A tryptophan on a helix of the target, a DUF2812 domain-containing protein from the Terrabacteria group, offers its broad indole ring to both helices of a 63-residue minibinder. A second tryptophan and several phenylalanines extend it into an aromatic ridge, with polar and charged residues at either end.

Target sequence: MYKTNTDTDEFIIEISVDSYNEIFNGWDPSPVKRRDLDPEVLEFIESSAADIPVRYPVELHFYMPAEQRDEEKEHLSAEGIRNNFSYTIALIRRSLADIRRKTMTYAVAAFAFLTLRYMSRPAAPTNLLTTILIEGLSIGGWVFLWEAFSLFFFSGQETNNQLKRHLRLLEAKIIFKYL

Starting binder sequence: SKTEKLAENLALQLKIQWEIAIEAIKINDEDDPDSKKRFKEVKKEFDKAKKEFLAKRIKIELQ

Predicted structure:
């Protein structure tokens, strides 16, 4: 169970690093304000956030050795962290849009297949091949309908929850503590 | 009657889909640590219901 800040009643996500540079990806040549987060740091933050119900606010606490204290680097790092979350939010919103488009595509395909099956129902098939093709329209239509349902109620909700968690992270207080 | 069997199969499919949808919505609204486990369990139930429905549908269509 995660600790809470007794002054704010916000859940605390604690990250220990040896320096400001460890927060960010060492291979990324970008300025700190736009540099990717270190993959292990990002995974830890995302995993920790997923364990806390999204209705509760969170704080990010970074612990470093006292000799690393630097107000300019602290400000730049906080800005870079927030910019990274903003970029991730944009990616998640694109994923949601893709899921919604796929859901509509599968729903339309299901409707088309089932409509064609219904329209063929008055005809009495005279051979095995036409019977298989007509039944294939029904099976195909139902497969698309079930997949549209799955995209909407499962993939869509999972991605939307991911969005909510990152929106919370974007608003989170970023606190640096020196030991 | 094939038509009656198809109508009963459709009614059952719609009932199952709505029951699972309502459960998934309730789980999402609760937003607690156990929600992820329960959500995965509901998805497994959905996948099982899908397999059973399609298998039953194929049998009815082949009659």
């Amino acid at each position: 169970m995660y600790k809470t800040n007794t002054d704010t009643d916000e859940f605390i996500i604690e990250i220990s690093v040896d320096s400001y540079n460890e927060i960010f990806n060492g291979w990324d040549p970008s300025p700190v304000k736009r540099r990717d987060l270190d993959p292990e740091v990002l995974e830890f933050i995302e995993s920790s956030a997923a364990d806390i119900p999204v209705r509760y606010p969170v704080e990010l606490h970074f612990y470093m050795p006292a000799e690393q204290r630097d107000e300019e680097k602290e400000h730049l790092s906080a800005e870079g962290i927030r910019n990274n979350f903003s970029y991730t939010i944009a990616l998640i919103r694109r994923s949601l849009a893709d899921i919604r488009r796929k859901t509509m595509t599968y729903a339309v395909a299901a409707f088309a297949f089932l409509t064609l099956r219904y329209m063929s129902r008055p005809a009495a098939p005279t051979n095995l091949l036409t019977t298989i093709l007509i039944e294939g329209l029904s099976i195909g239509g139902w497969v698309f309908l079930w997949e549209a349902f799955s995209l909407f109620f499962f993939s869509g909700q999972e991605t939307n929850n991911q969005l909510k968690r990152h929106l919370r992270l974007l608003e989170a207080k970023i606190i640096f503590k020196y030991l | 009657s094939k038509t009656e069997k198809l109508a009963e199969n459709l009614a059952l499919q719609l009932k199952i889909q709505w029951e699972i949808a309502i459960e998934a919505i309730k789980i999402n609204d609760e937003d607690d640590p156990d929600s992820k486990k329960r959500f995965k369990e509901v998805k497994k139930e959905f996948d099982k219901a899908k397999k059973e429905f399609l298998a039953k549908r194929i049998k009815i269509e082949l009659q």

All structures and binding outcomes here are computed predictions, not experimental measurements.

That tryptophan is Trp146, and its companions on the target are Trp142, Phe149, Phe153 and Phe154. The binder's first helix meets them with Leu10, Gln13, Gln17, Ala21 and Ile25, and its second with side chains that include Phe39, Phe46 and Phe53. Each variant is made from the parent sequence, meaning the best design so far, and compared with it.

## Variant 1: Position 46

F46L is likely, relative to the parent sequence, to be detrimental to predicted binding. The binder's Phe46, in the second helix, lies against target Trp146, Phe149, Ser150 and Phe154. With leucine, no reliable complex is predicted. Leucine is still hydrophobic, which suggests that this aromatic cluster also needs the shape of a flat ring.

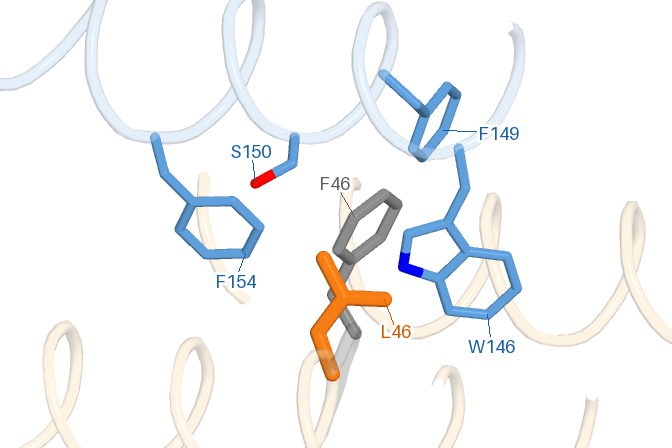
F46L is shown with the old side chain in gray, the new one in orange, and target Trp146, Phe149, Ser150 and Phe154 in blue. Dashes in these pictures mark polar contacts in a single prediction; the description keeps to bonds found in a majority of the models.

## Variant 2: Position 61

E61K seems to diminish predicted affinity. Near the end of the second helix, the binder's Glu61 forms a salt bridge with target Arg117 and a hydrogen bond with Ser138, while lying close to the like-charged Glu135. The lysine variant cannot be placed with confidence. Losing the salt bridge may contribute, but with target charges of both signs nearby, no simple charge rule follows.

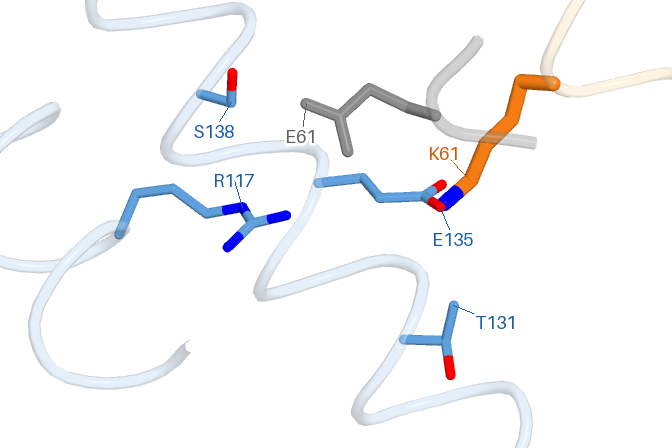
E61K is laid onto the parent's pose beside target Arg117, Thr131, Glu135 and Ser138.

## Variant 3: Positions 21, 39 and 46

After A21T+F39V+F46D, the binder is predicted to hold the target more loosely than the parent sequence does. In the parent, Ala21 meets target Phe149 and Phe153, Phe39 meets target Phe154, Gln157 and Glu158, and Phe46 occupies the aromatic cluster. The variant's binding mode is uncertain. Crowding at 21, lost surface at 39 and a buried charge at 46 are all plausible costs.

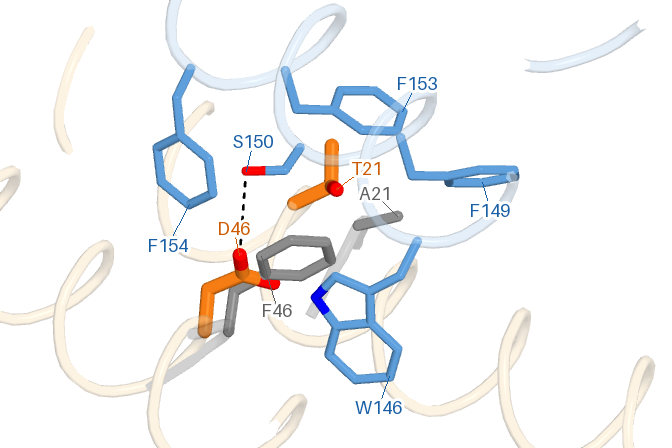
F46D and A21T appear with target Trp146, Phe149, Ser150, Phe153 and Phe154.

## Variant 4: Positions 36, 42 and 53

Should the binder carry K36E+V42A+F53N, its affinity is expected to fall. Along the parent's second helix, Lys36 grazes target Ala50 and Asp51, Val42 touches target Phe154, and Phe53 spans both tryptophans. No dependable complex emerges for the variant. Thinner hydrophobic cover over the ridge may be responsible, though no replacement can be singled out.

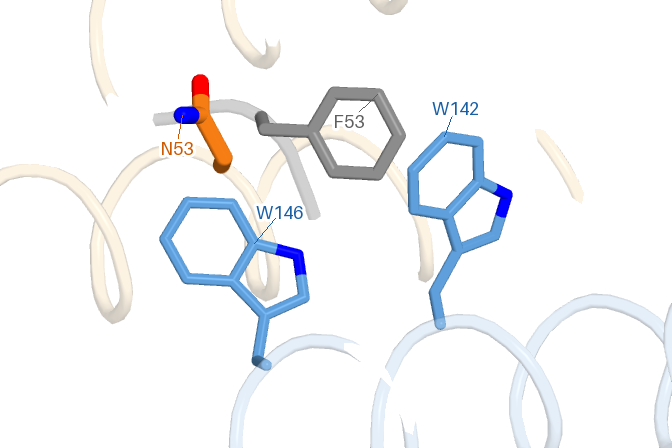
F53N is shown beside target Trp142 and Trp146.

## Variant 5: Position 2

In summary, K2R is a neutral change for predicted binding. At the start of the first helix, the binder's Lys2 only brushes target Glu135, and arginine makes no lasting contact. Elsewhere, binder Glu30 gains a salt bridge with target Arg165, while binder Ala49 leaves target Trp146. Exchanging positive side chains at the margin apparently matters little, and the parent is retained.

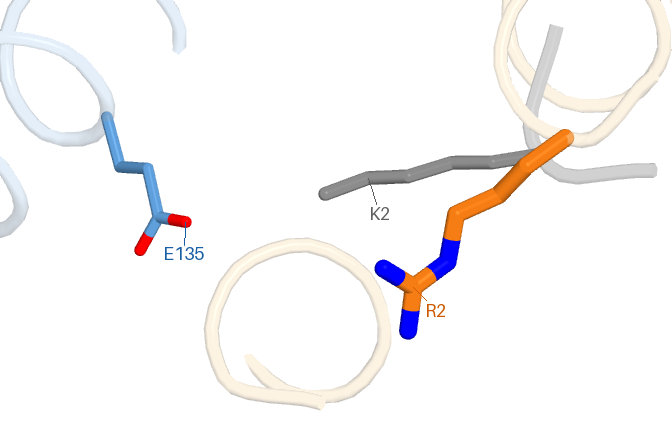
K2R is shown with target Glu135.

## Variant 6: Position 43

In this binder, K43I reduces predicted binding. Lys43 of the second helix rests against target Phe154, and the isoleucine variant finds no well-defined placement. Lysine can lay its flexible carbon chain along a ring while keeping its charge in water, an arrangement that short, branched isoleucine probably cannot copy.

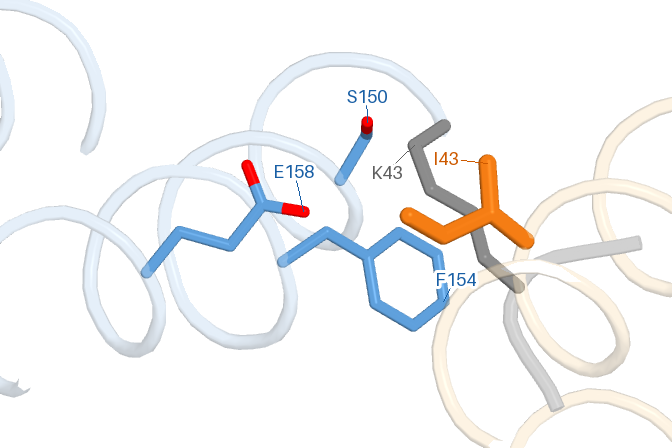
K43I appears with target Ser150, Phe154 and Glu158.

## Variant 7: Positions 28, 53 and 61

N28T+F53Q+E61R is likely to be neutral for predicted binding, relative to the parent sequence. The binder's Thr28 loses the hydrogen bond that asparagine makes to target Asn161, and its Gln53 keeps target Trp146 but gives up Trp142. Binder Arg61 switches its salt bridge to target Glu135 and still bonds to Ser138, though it now lies near the like-charged Arg117.

The first helix also gains contact with target Tyr118 and a hydrogen bond to Trp146. Gains and losses may cancel, and the parent stays.

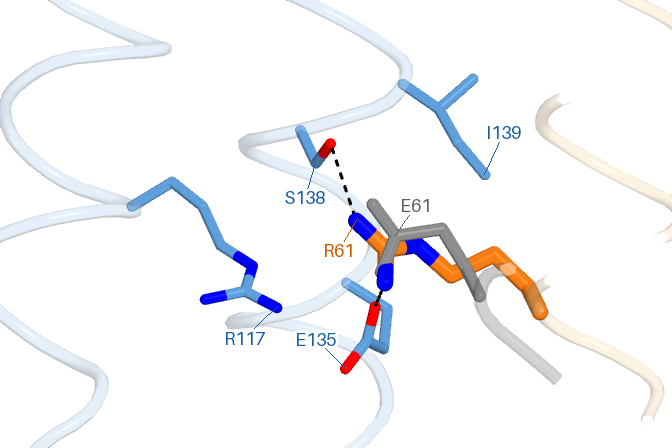
E61R is shown among target Arg117, Glu135, Ser138 and Ile139.

## Variant 8: Position 17

Q17V seems to diminish computed affinity. The binder's Gln17 reaches from the first helix to target Trp146 and Phe149, whereas valine leaves the complex poorly defined. Glutamine's length and flat amide may suit these rings better than a shorter, more hydrophobic side chain does.

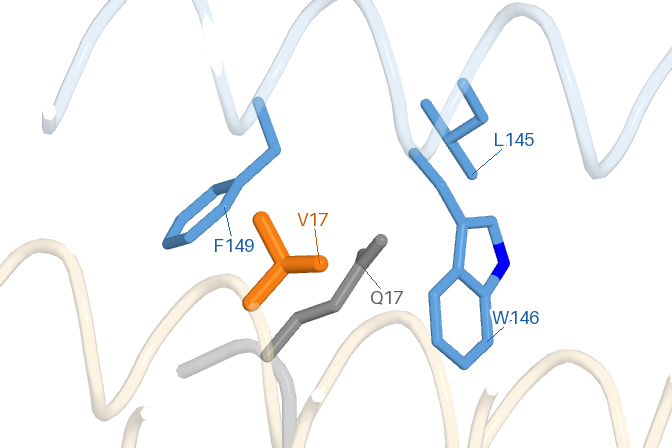
Q17V appears beside target Leu145, Trp146 and Phe149.

## Variant 9: Position 24

After A24E, the modelled binder holds the target more loosely than the parent sequence does. Ala24 of the first helix makes only glancing contact with target Gln157, and the variant has no trustworthy placement. So slight a contact does not explain the loss, although there may be too little room for a long, charged side chain.

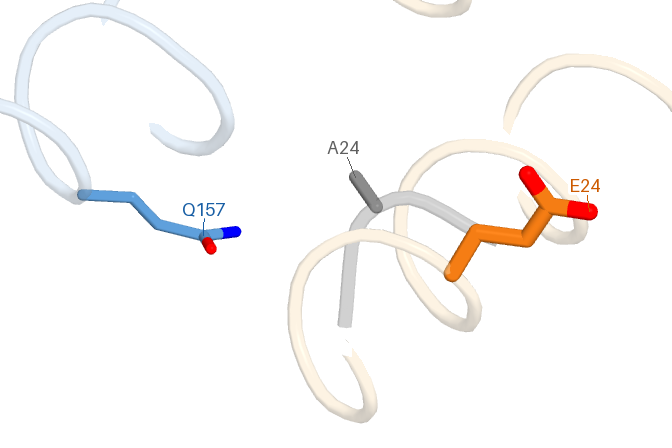
A24E is laid onto the parent's pose next to target Gln157.

## Variant 10: Positions 31, 46 and 53

Should the binder carry D31P+F46I+F53Y, its affinity is predicted to drop. In the parent's loop, Asp31 lies against target Pro53 and Val54 and hydrogen-bonds to the latter's backbone, while the parent's Phe46 and Phe53 cover the ridge. The variant's contacts cannot be assigned reliably. Losing the ring at 46 echoes F46L, but a stiffened loop or the added hydroxyl at 53 could also matter.

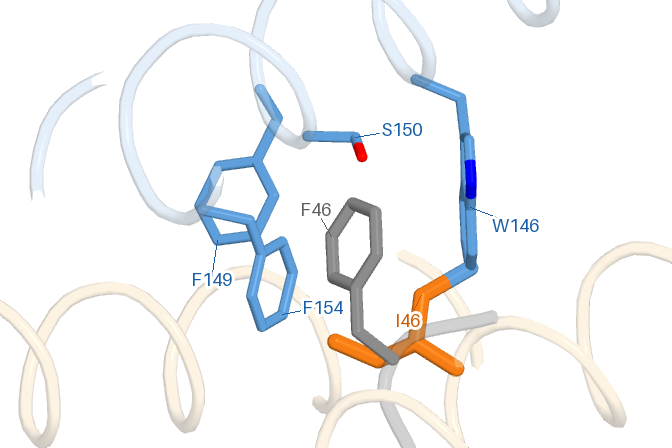
F46I is shown with target Trp146, Phe149, Ser150 and Phe154.

## Variant 11: Position 21

A21G amounts to a large improvement in predicted binding. The binder's Ala21 presses on target Phe149 and Phe153, whereas glycine scarcely reaches Phe153. Binder Gln13 gains a hydrogen bond to the backbone of target Trp142, and binder Asp31 a salt bridge with target Arg55, although binder Ala49 leaves target Trp146.

Glycine usually destabilizes a helix, but here removing a methyl group may let the helix settle more comfortably against the rings. A21G enters the parent sequence.

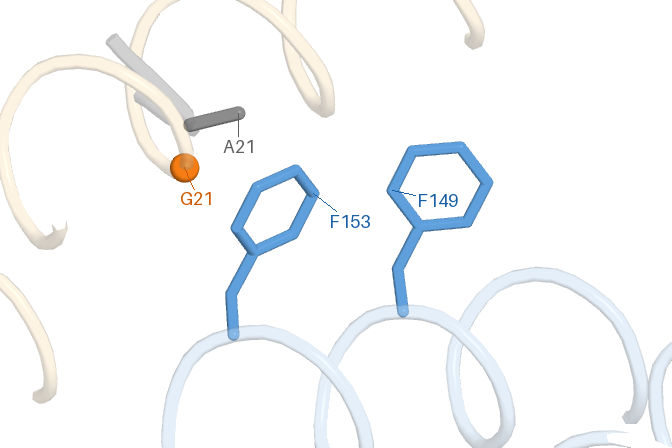
A21G is shown facing target Phe149 and Phe153.

## Variant 12: Positions 3, 9 and 10

In this binder, T3E+N9W+L10S boosts predicted binding. Early in the first helix, Glu3 forms a salt bridge with target Arg121, which threonine only skims. Binder Ser10 keeps leucine's contact with target Trp142, while binder Trp9 loses the one asparagine makes there.

Binder Ile25 gains target Gln157, and binder Gln13 withdraws from both target tryptophans. The new charge pair is a plausible source of the gain, but it is not tested alone. All three replacements are carried forward.

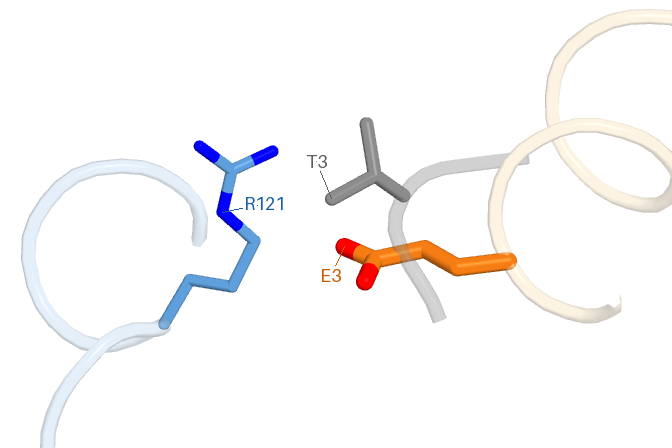
T3E appears with target Arg121.

## Variant 13: Position 9

W9N is likely to be neutral for computed binding, relative to the parent sequence. Neither side chain engages the target steadily in this setting. Nearby contacts shuffle: binder Gln13 regains the tryptophans, binder Leu14 moves from target Leu145 and Phe149 to Trp142, and binder Trp18 leaves target Phe149. The preceding gain therefore probably owes more to T3E, L10S or both. The parent keeps Trp9.

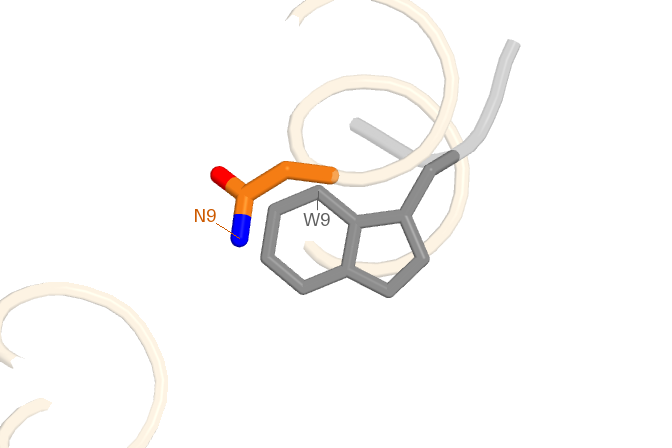
W9N is shown with no target residue close enough to be drawn.

## Variant 14: Positions 16, 33 and 46

I16T+P33I+F46H seems to enhance predicted affinity. The binder's His46 keeps all of phenylalanine's partners and adds a hydrogen bond to target Ser150. Binder position 16 has no steady contact before or after, and Ile33 in the loop just reaches target Pro53. The backbone of binder Glu30 gains a hydrogen bond to target Arg55, and binder Lys43 meets target Glu158, while binder Glu3 loses its packing against target Arg121.

A polar ring plausibly suits a serine set among aromatics, though histidine's share is not isolated. All three replacements join the parent sequence.

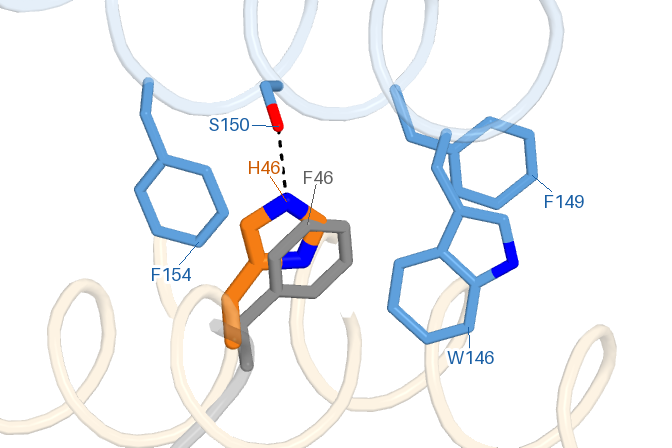
F46H is shown among target Trp146, Phe149, Ser150 and Phe154.

## Variant 15: Positions 14, 24 and 30

After L14V+A24L+E30L, the binder is expected to grip the target more loosely than the parent sequence does. In the first helix, Val14 trades target Leu145 and Phe149 for Trp142, and Leu24 reaches target Phe149 and Phe153 as well as alanine's partner, Phe154. Binder Leu30 lies against target Glu158 and Asn161.

Despite new polar contacts elsewhere, the binder's backbone at 30 and 31 loses hydrogen bonds to target Arg55, and its Asn28 parts from target Gln157. Added bulk may displace this end of the helix, consistent with the result for A24E.

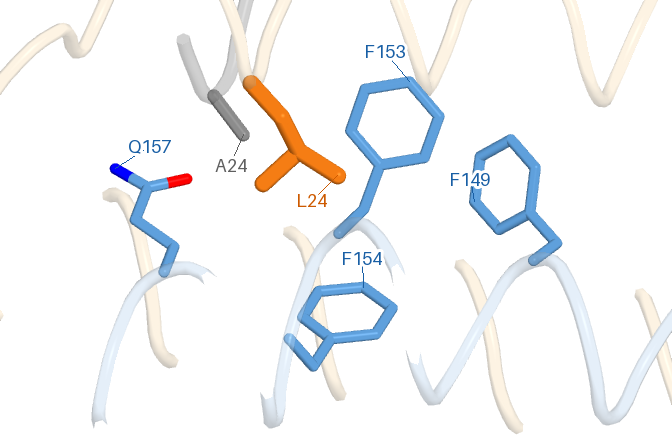
A24L appears with target Phe149, Phe153, Phe154 and Gln157.

## Variant 16: Position 21

Should the binder carry G21T, its predicted affinity falls sharply. Threonine touches target Phe149 and Phe153, where glycine makes almost no contact. Yet binder Ser10 loses target Trp142, and binder Leu14 loses target Leu145 and Phe149. A side chain here appears to act as a wedge that lifts the helix, which also fits glycine's advantage over alanine. Gly21 stays.

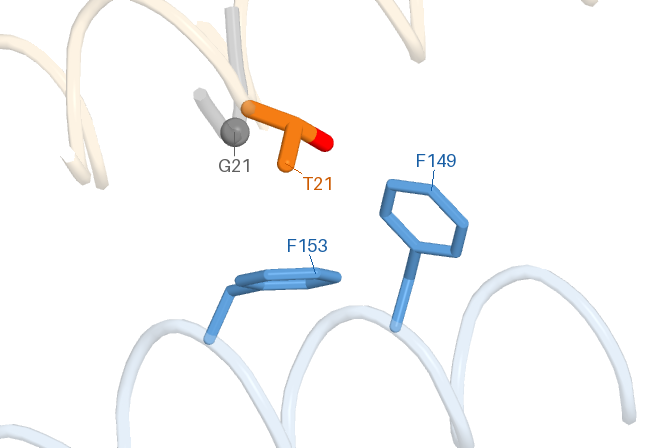
G21T is shown beside target Phe149 and Phe153.

## Variant 17: Positions 25, 46 and 50

Taken together, I25Y+H46F+K50L is a setback for predicted binding. Binder Tyr25 keeps target Gln157 but loses Phe153. Binder Phe46 lacks histidine's hydrogen bond to target Ser150 and its contact with Trp146. Binder Leu50 still touches target Trp146 but cannot form lysine's salt bridge with Glu147. The lost polar pairings may explain the decline, though other contacts shift too, and the replacements are not kept.

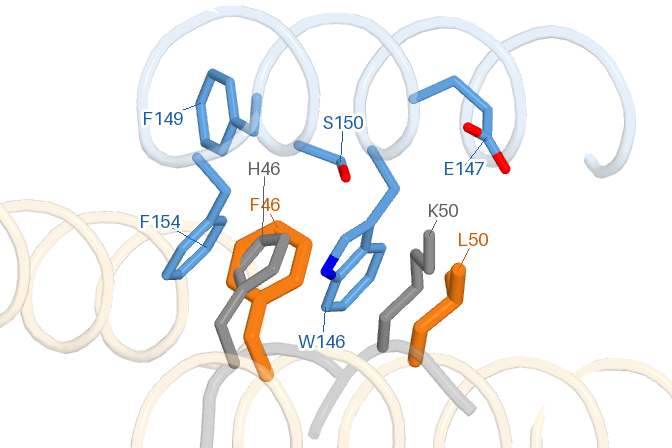
H46F and K50L appear with target Trp146, Glu147, Phe149, Ser150 and Phe154.

## What the target favors

The best design is variant 14, which carries T3E+N9W+L10S+I16T+A21G+P33I+F46H. Its interface is confidently modelled, and it is predicted to bind far better than the starting binder.

Final sequence: SKEEKLAEWSALQLKTQWEIGIEAIKINDEDDIDSKKRFKEVKKEHDKAKKEFLAKRIKIELQ

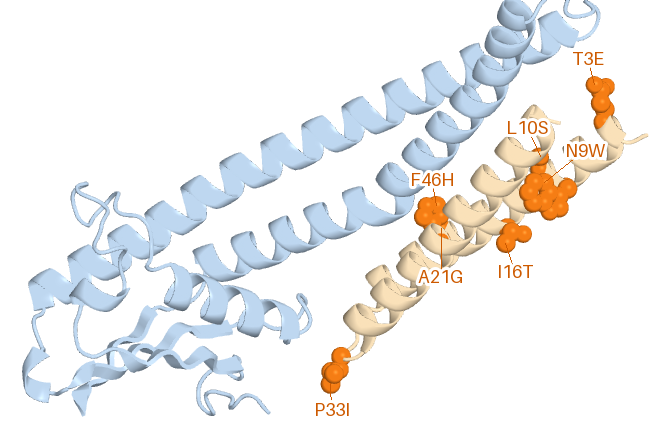
The whole final complex shows the target in pale blue and the binder in pale orange, with side chains that differ from the start as orange spheres.

The predictions favor a binder that leaves room for the aromatic ridge. The clearest preference is glycine at binder position 21, opposite target Phe149 and Phe153, and alanine is favored at 24. Binder position 46 appears to need a flat ring, with histidine also able to bond to target Ser150. The binder's long Gln17 and Lys43 suit the neighboring rings, and its Phe39 and Phe53 add cover, although neither phenylalanine is tested alone.

Around this core, the favored design pairs binder Glu3 with target Arg121, binder Lys50 with target Glu147, binder Asn28 with target Gln157 and Asn161, and its acidic loop with target Arg55. Binder positions 2 and 9 tolerate the exchanges tried. The predictions disfavor larger side chains at 21 or 24, loss of the ring at 46, short branched residues at 17 or 43, and lysine at 61. Even on so aromatic a surface, they reward close fit and polar pairing over added hydrophobic bulk.